# Designing a minibinder against Doc toxin

How can a small protein grip a helical surface where oily side chains lie among charged and polar ones? Covering hydrocarbon releases water, which is favorable, but burying a polar group is costly unless it finds a new partner. Our target, the death on curing protein (Doc toxin) from a hydrothermal vent metagenome, poses this problem.

Target sequence: MKKYIVEILDNAIVEIENITDYIAEDSVTNALNWYEDITEKIRSLDSMPERCPIADENPYFDFEVHCLLVSDYRVLYRINGNKVEILHIKHPRMNR

Starting binder, 85 residues: EEEEEEEEEEEEEVRENLSAFRRIFRRVEEGEFTREEVEELFRSGIMRRILRSLLPRFDDPLHRILLRLVQRAERRMLEVLEEEQ

The binder meets the target with its first and fourth helices. Each variant is compared with the parent sequence, meaning the best design up to that point. Every structure and outcome here is a computed prediction, not a laboratory measurement.

## 1. R22→A

Placed in the parent sequence, R22→A is predicted to be unfavorable to binding. The binder's R22, on helix 1, hydrogen-bonds to target N33, which alanine's methyl group cannot do. The variant cannot be placed reliably on the target, so we can only infer that a long polar side chain is useful here.

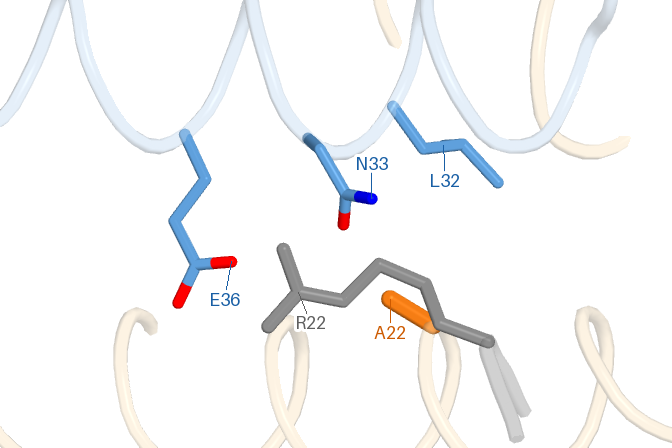
R22→A near target L32, N33 and E36, with the old side chain gray, the new one orange and target residues blue. The close-ups each come from a single predicted structure, whose polar contacts are dashed; the description keeps to bonds found in a majority of the models.

## 2. L66→A

The L66→A variant is expected to bind the target less well. On binder helix 4, L66 rests against the ring of target Y35. The variant's position is uncertain, but shortening the leucine probably leaves part of that ring uncovered.

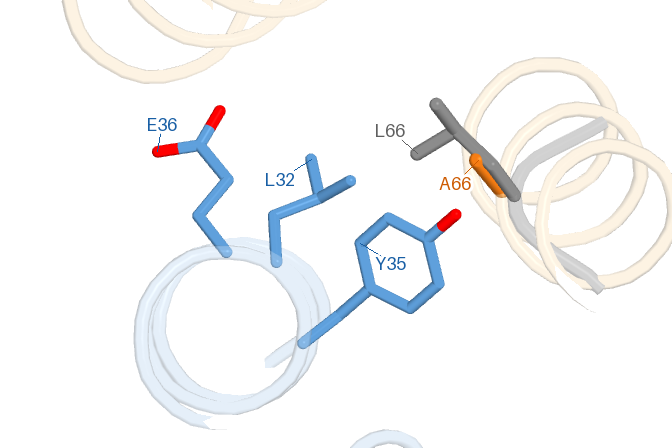
L66→A with target L32, Y35 and E36.

## 3. E29→Q

E29→Q seems to hurt predicted binding. The binder's E29, on helix 1, hydrogen-bonds to target S27 and T29 and to the backbone of V28 and T29. There a target loop turns into a helix, whose exposed backbone NH groups should welcome a carboxylate. Glutamine keeps the length but loses the charge and trades an acceptor oxygen for a donor. That may explain the result, although no dependable model of the complex emerges.

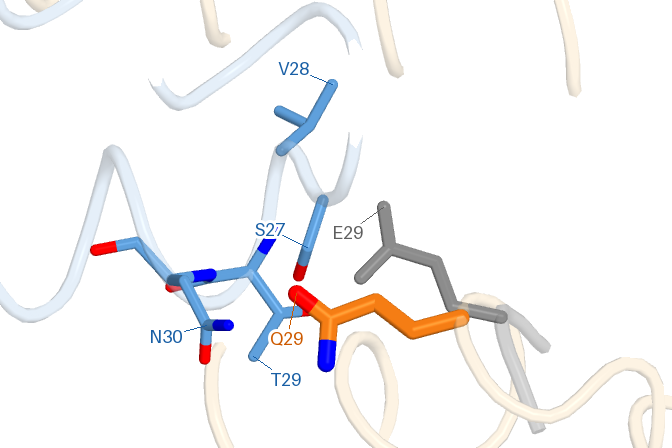
E29→Q, laid onto the earlier design's pose, with target S27, V28, T29 and N30.

## 4. F25→H + E29→R

With F25→H + E29→R, the prediction is much weaker binding. The binder's F25, on helix 1, lies against target V28 and T29, and histidine makes that ring more polar. Arginine puts a positive charge where glutamate accepted hydrogen bonds. Either could be harmful, and with the binding geometry unresolved we cannot divide the blame.

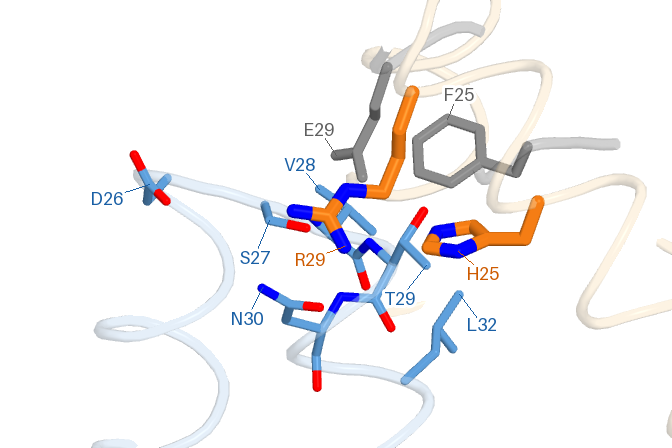
F25→H + E29→R, laid onto the earlier design's pose, with target residues including S27, V28, T29 and L32.

## 5. L62→A

In the model, L62→A appears strongly unfavorable to binding. The binder's L62, on helix 4, nestles among target I8, I13, I16, Y35 and T39, with a backbone hydrogen bond to Y35. Alanine keeps the backbone but probably leaves this largely hydrophobic pocket underfilled. No trustworthy placement is found to confirm that.

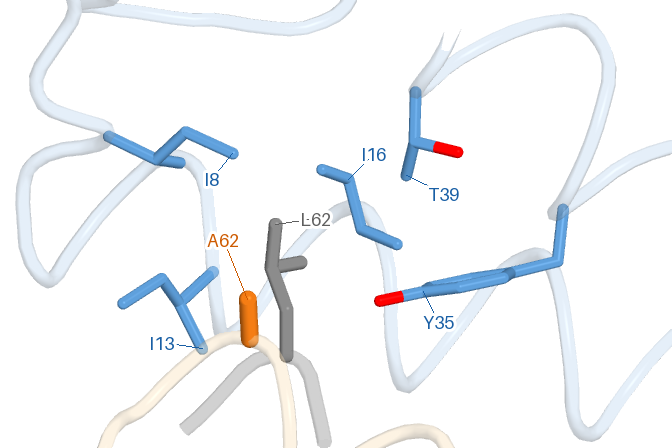
L62→A with target I8, I13, I16, Y35 and T39.

## 6. F25→L + I65→K

The F25→L + I65→K variant is predicted to bind far worse. The binder's I65, on helix 4, sits against target I16, E17, T20 and Y35. Lysine might reach E17, but it also brings a charge to a partly oily surface. Leucine at binder position 25 remains hydrophobic. The variant has no reliable docked structure, and this pair alone cannot tell us which mutation is responsible.

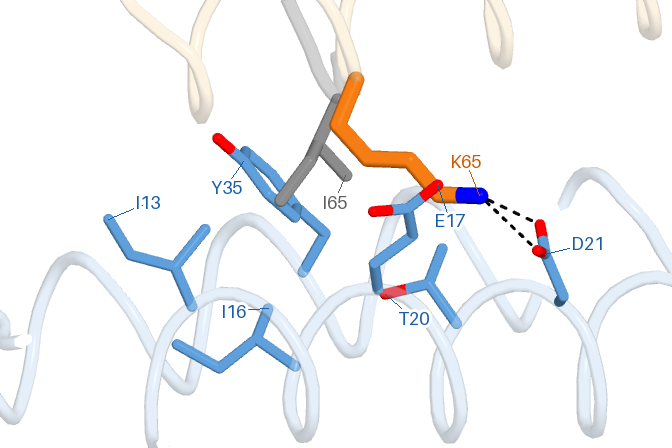
I65→K with target I13, I16, E17, T20, D21 and Y35.

## 7. H63→I

H63→I seems to help predicted binding greatly. The contacts do not explain why: on binder helix 4, histidine and isoleucine alike only graze target Y35. The binder even loses the hydrogen bond from R22 to target N33 and the contact of L69 with target Y35. Perhaps isoleucine steadies the binder's own fold. H63→I enters the parent sequence.

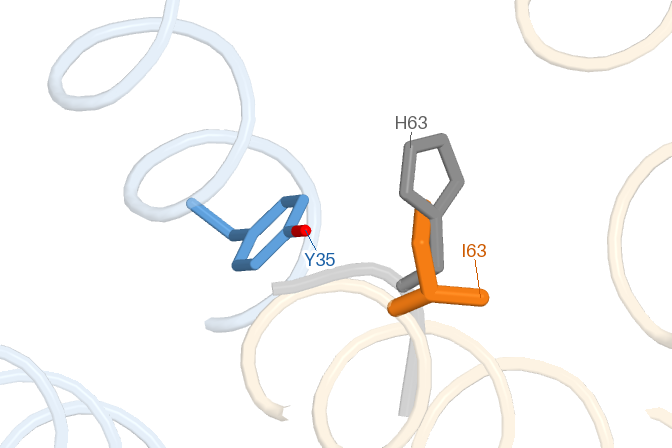
H63→I beside target Y35.

## 8. R22→K + E82→A

For R22→K + E82→A, the forecast is better binding. In the current parent, binder R22 touches target L32 and E36 and forms a salt bridge with E36. Lysine keeps the L32 contact and the salt bridge and adds a hydrogen bond to target N33, while binder F25 and E29 lose packing against target T29.

Binder position 82, on helix 4, has no persistent contact with the target before or after. Lysine offers the more visible explanation, but neither mutation is tested alone. Both are carried forward.

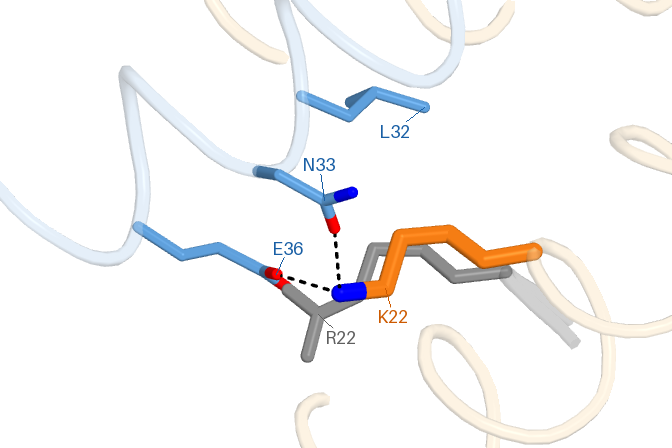
R22→K with target L32, N33 and E36.

## 9. E29→H

Introduced into the parent sequence, E29→H looks highly unfavorable to predicted binding. Histidine only brushes target T29, and glutamate's hydrogen bonds to target S27, V28 and T29 disappear. Binder F25 regains contact with target T29, but R26 loses its packing there, and binder R72 loses a hydrogen bond to the backbone of target A24. An imidazole ring is apparently a poor substitute for the carboxylate.

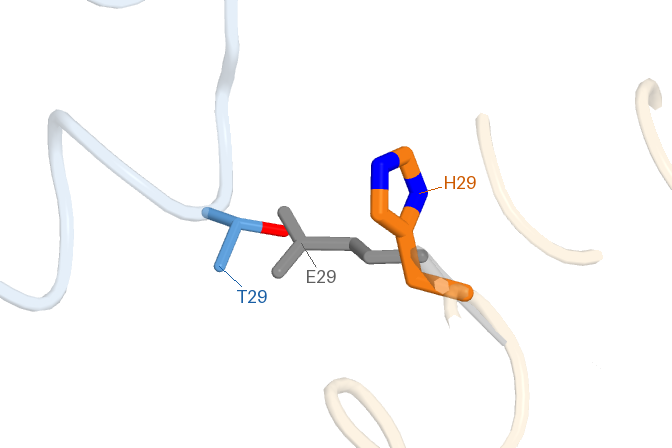
E29→H near target T29, with the old binder laid onto the new pose.

## 10. F25→L

The F25→L variant is expected to bind the target better. Phenylalanine in this parent contacts only target V28, whereas leucine reaches both V28 and T29. Binder R26 also gains a backbone hydrogen bond to target T29. The smaller, branched side chain may let helix 1 settle more snugly, and it joins the parent sequence.

This points to I65→K as the likely problem in variant 6, although the parent has changed since then.

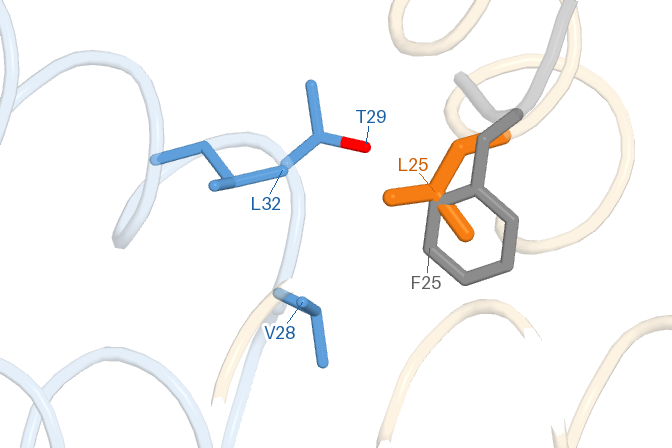
F25→L with target V28, T29 and L32.

## 11. I65→Q + R72→A

I65→Q + R72→A seems to hurt predicted binding badly. Glutamine still touches target E17 and forms hydrogen bonds to T20 and D21, but gives up isoleucine's packing against I16, T20 and Y35. At binder position 72, on helix 4, alanine loses arginine's contacts with target A24 and V28, including the backbone hydrogen bond.

Binder L62 also loses touch with target I13, and binder R68 loses its salt bridge to target E17. The new hydrogen bonds evidently do not repay the combined losses.

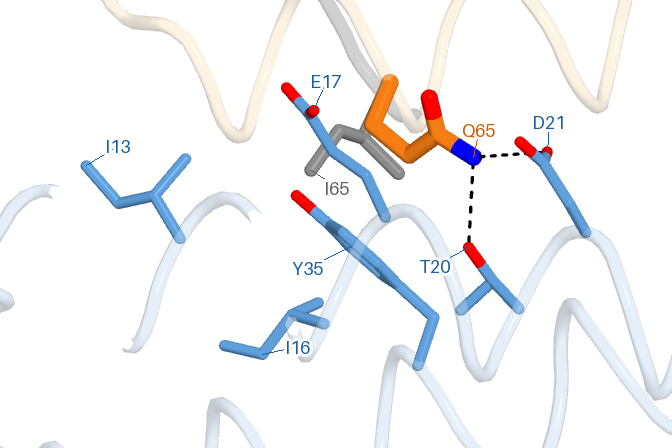
I65→Q with target I13, I16, E17, T20, D21 and Y35.

## 12. I65→Q

Taken alone, I65→Q is predicted to bind far worse. The binder shifts, and glutamine makes no lasting contact with the target. Binder F21 parts from target L32, binder L62 from target I13, and binder R72 loses its hydrogen bond to target A24. This mutation is thus enough for a large loss, probably because isoleucine's hydrophobic fit helps seat the whole interface.

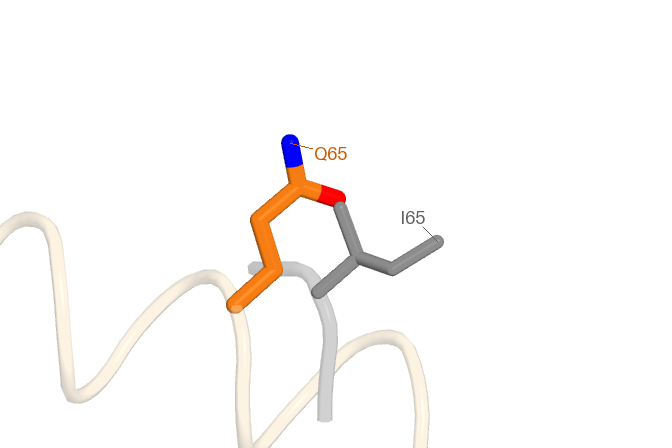
I65→Q, with the old binder laid onto the new pose and no target residue close enough to be drawn.

## 13. E29→D + I65→L

Together, E29→D + I65→L appear very unfavorable to modelled binding. Aspartate retains hydrogen bonding only to target T29, while leucine touches the same target residues as isoleucine did. Binder L69 gains contact with target Y35, but binder F21 loses target L32, binder L62 loses target I13, and binder R26 loses its backbone hydrogen bond to target T29. Even chemically conservative mutations, in combination, can disturb both binder helices.

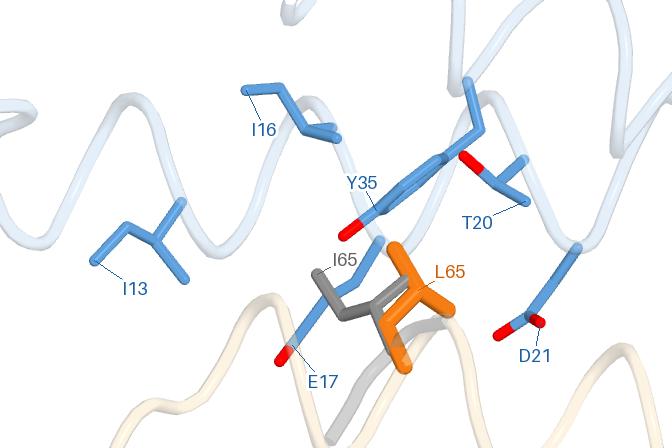
I65→L with target I13, I16, E17, T20, D21 and Y35.

## 14. E29→D

The E29→D variant is computed to bind the target worse. Aspartate hydrogen-bonds to target S27 and T29, but misses the backbone of V28 and no longer packs against S27. Binder L69 gains contact with target Y35, while binder R72 loses its hydrogen bond to target A24.

Since the charge is unchanged, reach seems to matter too. The loss is smaller than in variant 13, suggesting that I65→L adds a cost of its own, perhaps through its different branching.

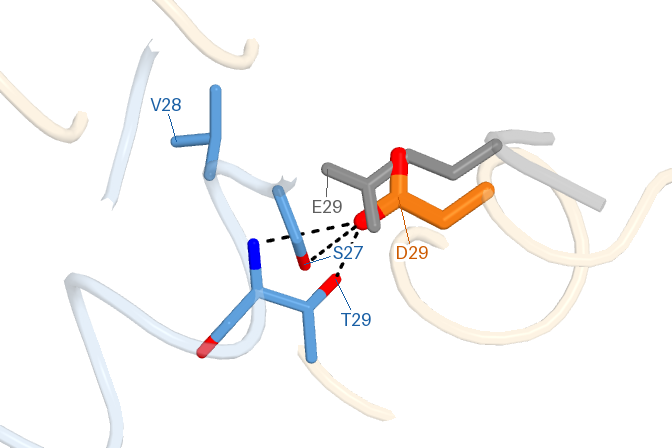
E29→D with target S27, V28 and T29.

## 15. R72→W

R72→W seems to matter little for predicted binding. Tryptophan gives up the hydrogen bond to the backbone of target A24 but spreads over target D21, A24, E25 and V28. Binder L62 loses contact with target I16. The broader packing may roughly offset these losses, and the parent keeps arginine.

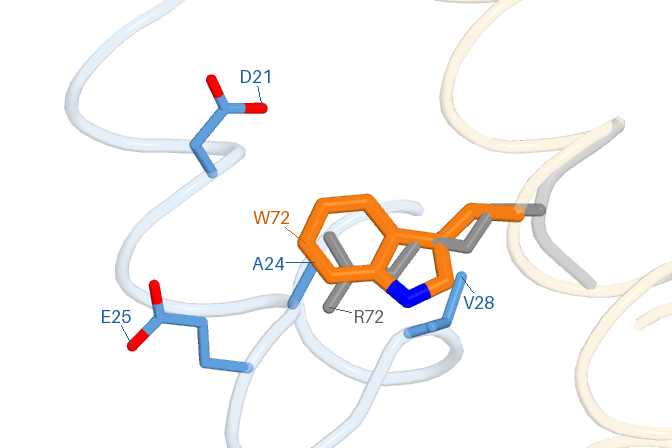
R72→W with target D21, A24, E25 and V28.

## 16. R26→A

With R26→A, binding is predicted to stay about the same. On binder helix 1, alanine loses arginine's packing against target T29 and its hydrogen bond to target N30, and binder L62 again loses target I16. The backbone hydrogen bond to target T29 survives, so the arginine side chain appears dispensable. The parent is unchanged.

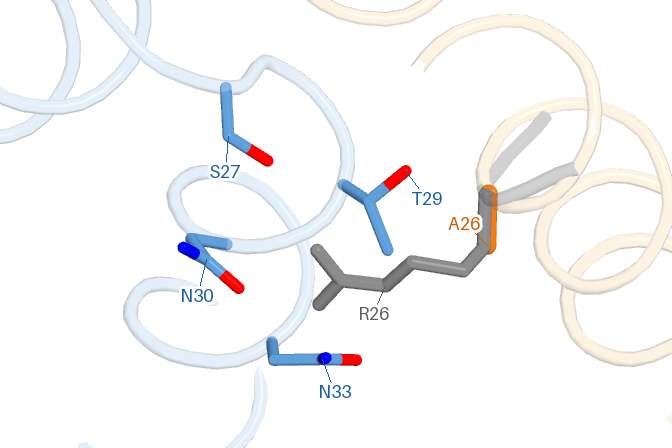
R26→A with target S27, T29, N30 and N33.

## What this target wants from a binder

The best design carries R22→K + F25→L + H63→I + E82→A. It is predicted to bind far better than the starting binder, with a confidently modelled interface.

Final sequence: EEEEEEEEEEEEEVRENLSAFKRILRRVEEGEFTREEVEELFRSGIMRRILRSLLPRFDDPLIRILLRLVQRAERRMLEVLAEEQ

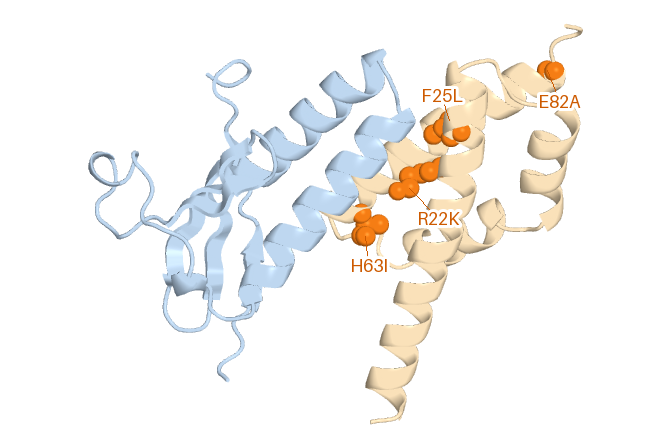
The final complex, with the target pale blue, the binder pale orange and side chains that differ from the start as orange spheres.

On binder helix 4, the predictions favor a hydrophobic core: L62 among target I8, I13 and I16, I65 against target I16, T20 and Y35, and L66 on target Y35. They also favor isoleucine at binder position 63, for reasons the contacts leave open. Binder F21, P61 and L69 add packing, and R68 pairs with target E17 and D21, but none of these four is tested by mutation.

On binder helix 1, the predictions favor glutamate at 29, whose charge and reach suit the turn from target S27 to T29. They prefer leucine at binder position 25, against target V28 and T29, and a long, positive side chain at binder position 22, near target N33 and E36.

Binder positions 26 and 72 look more tolerant, accepting alanine and tryptophan respectively. The predictions argue against trimming binder position 22, 62 or 66 to alanine, making position 65 polar, or replacing the binder's E29, even with a close chemical relative.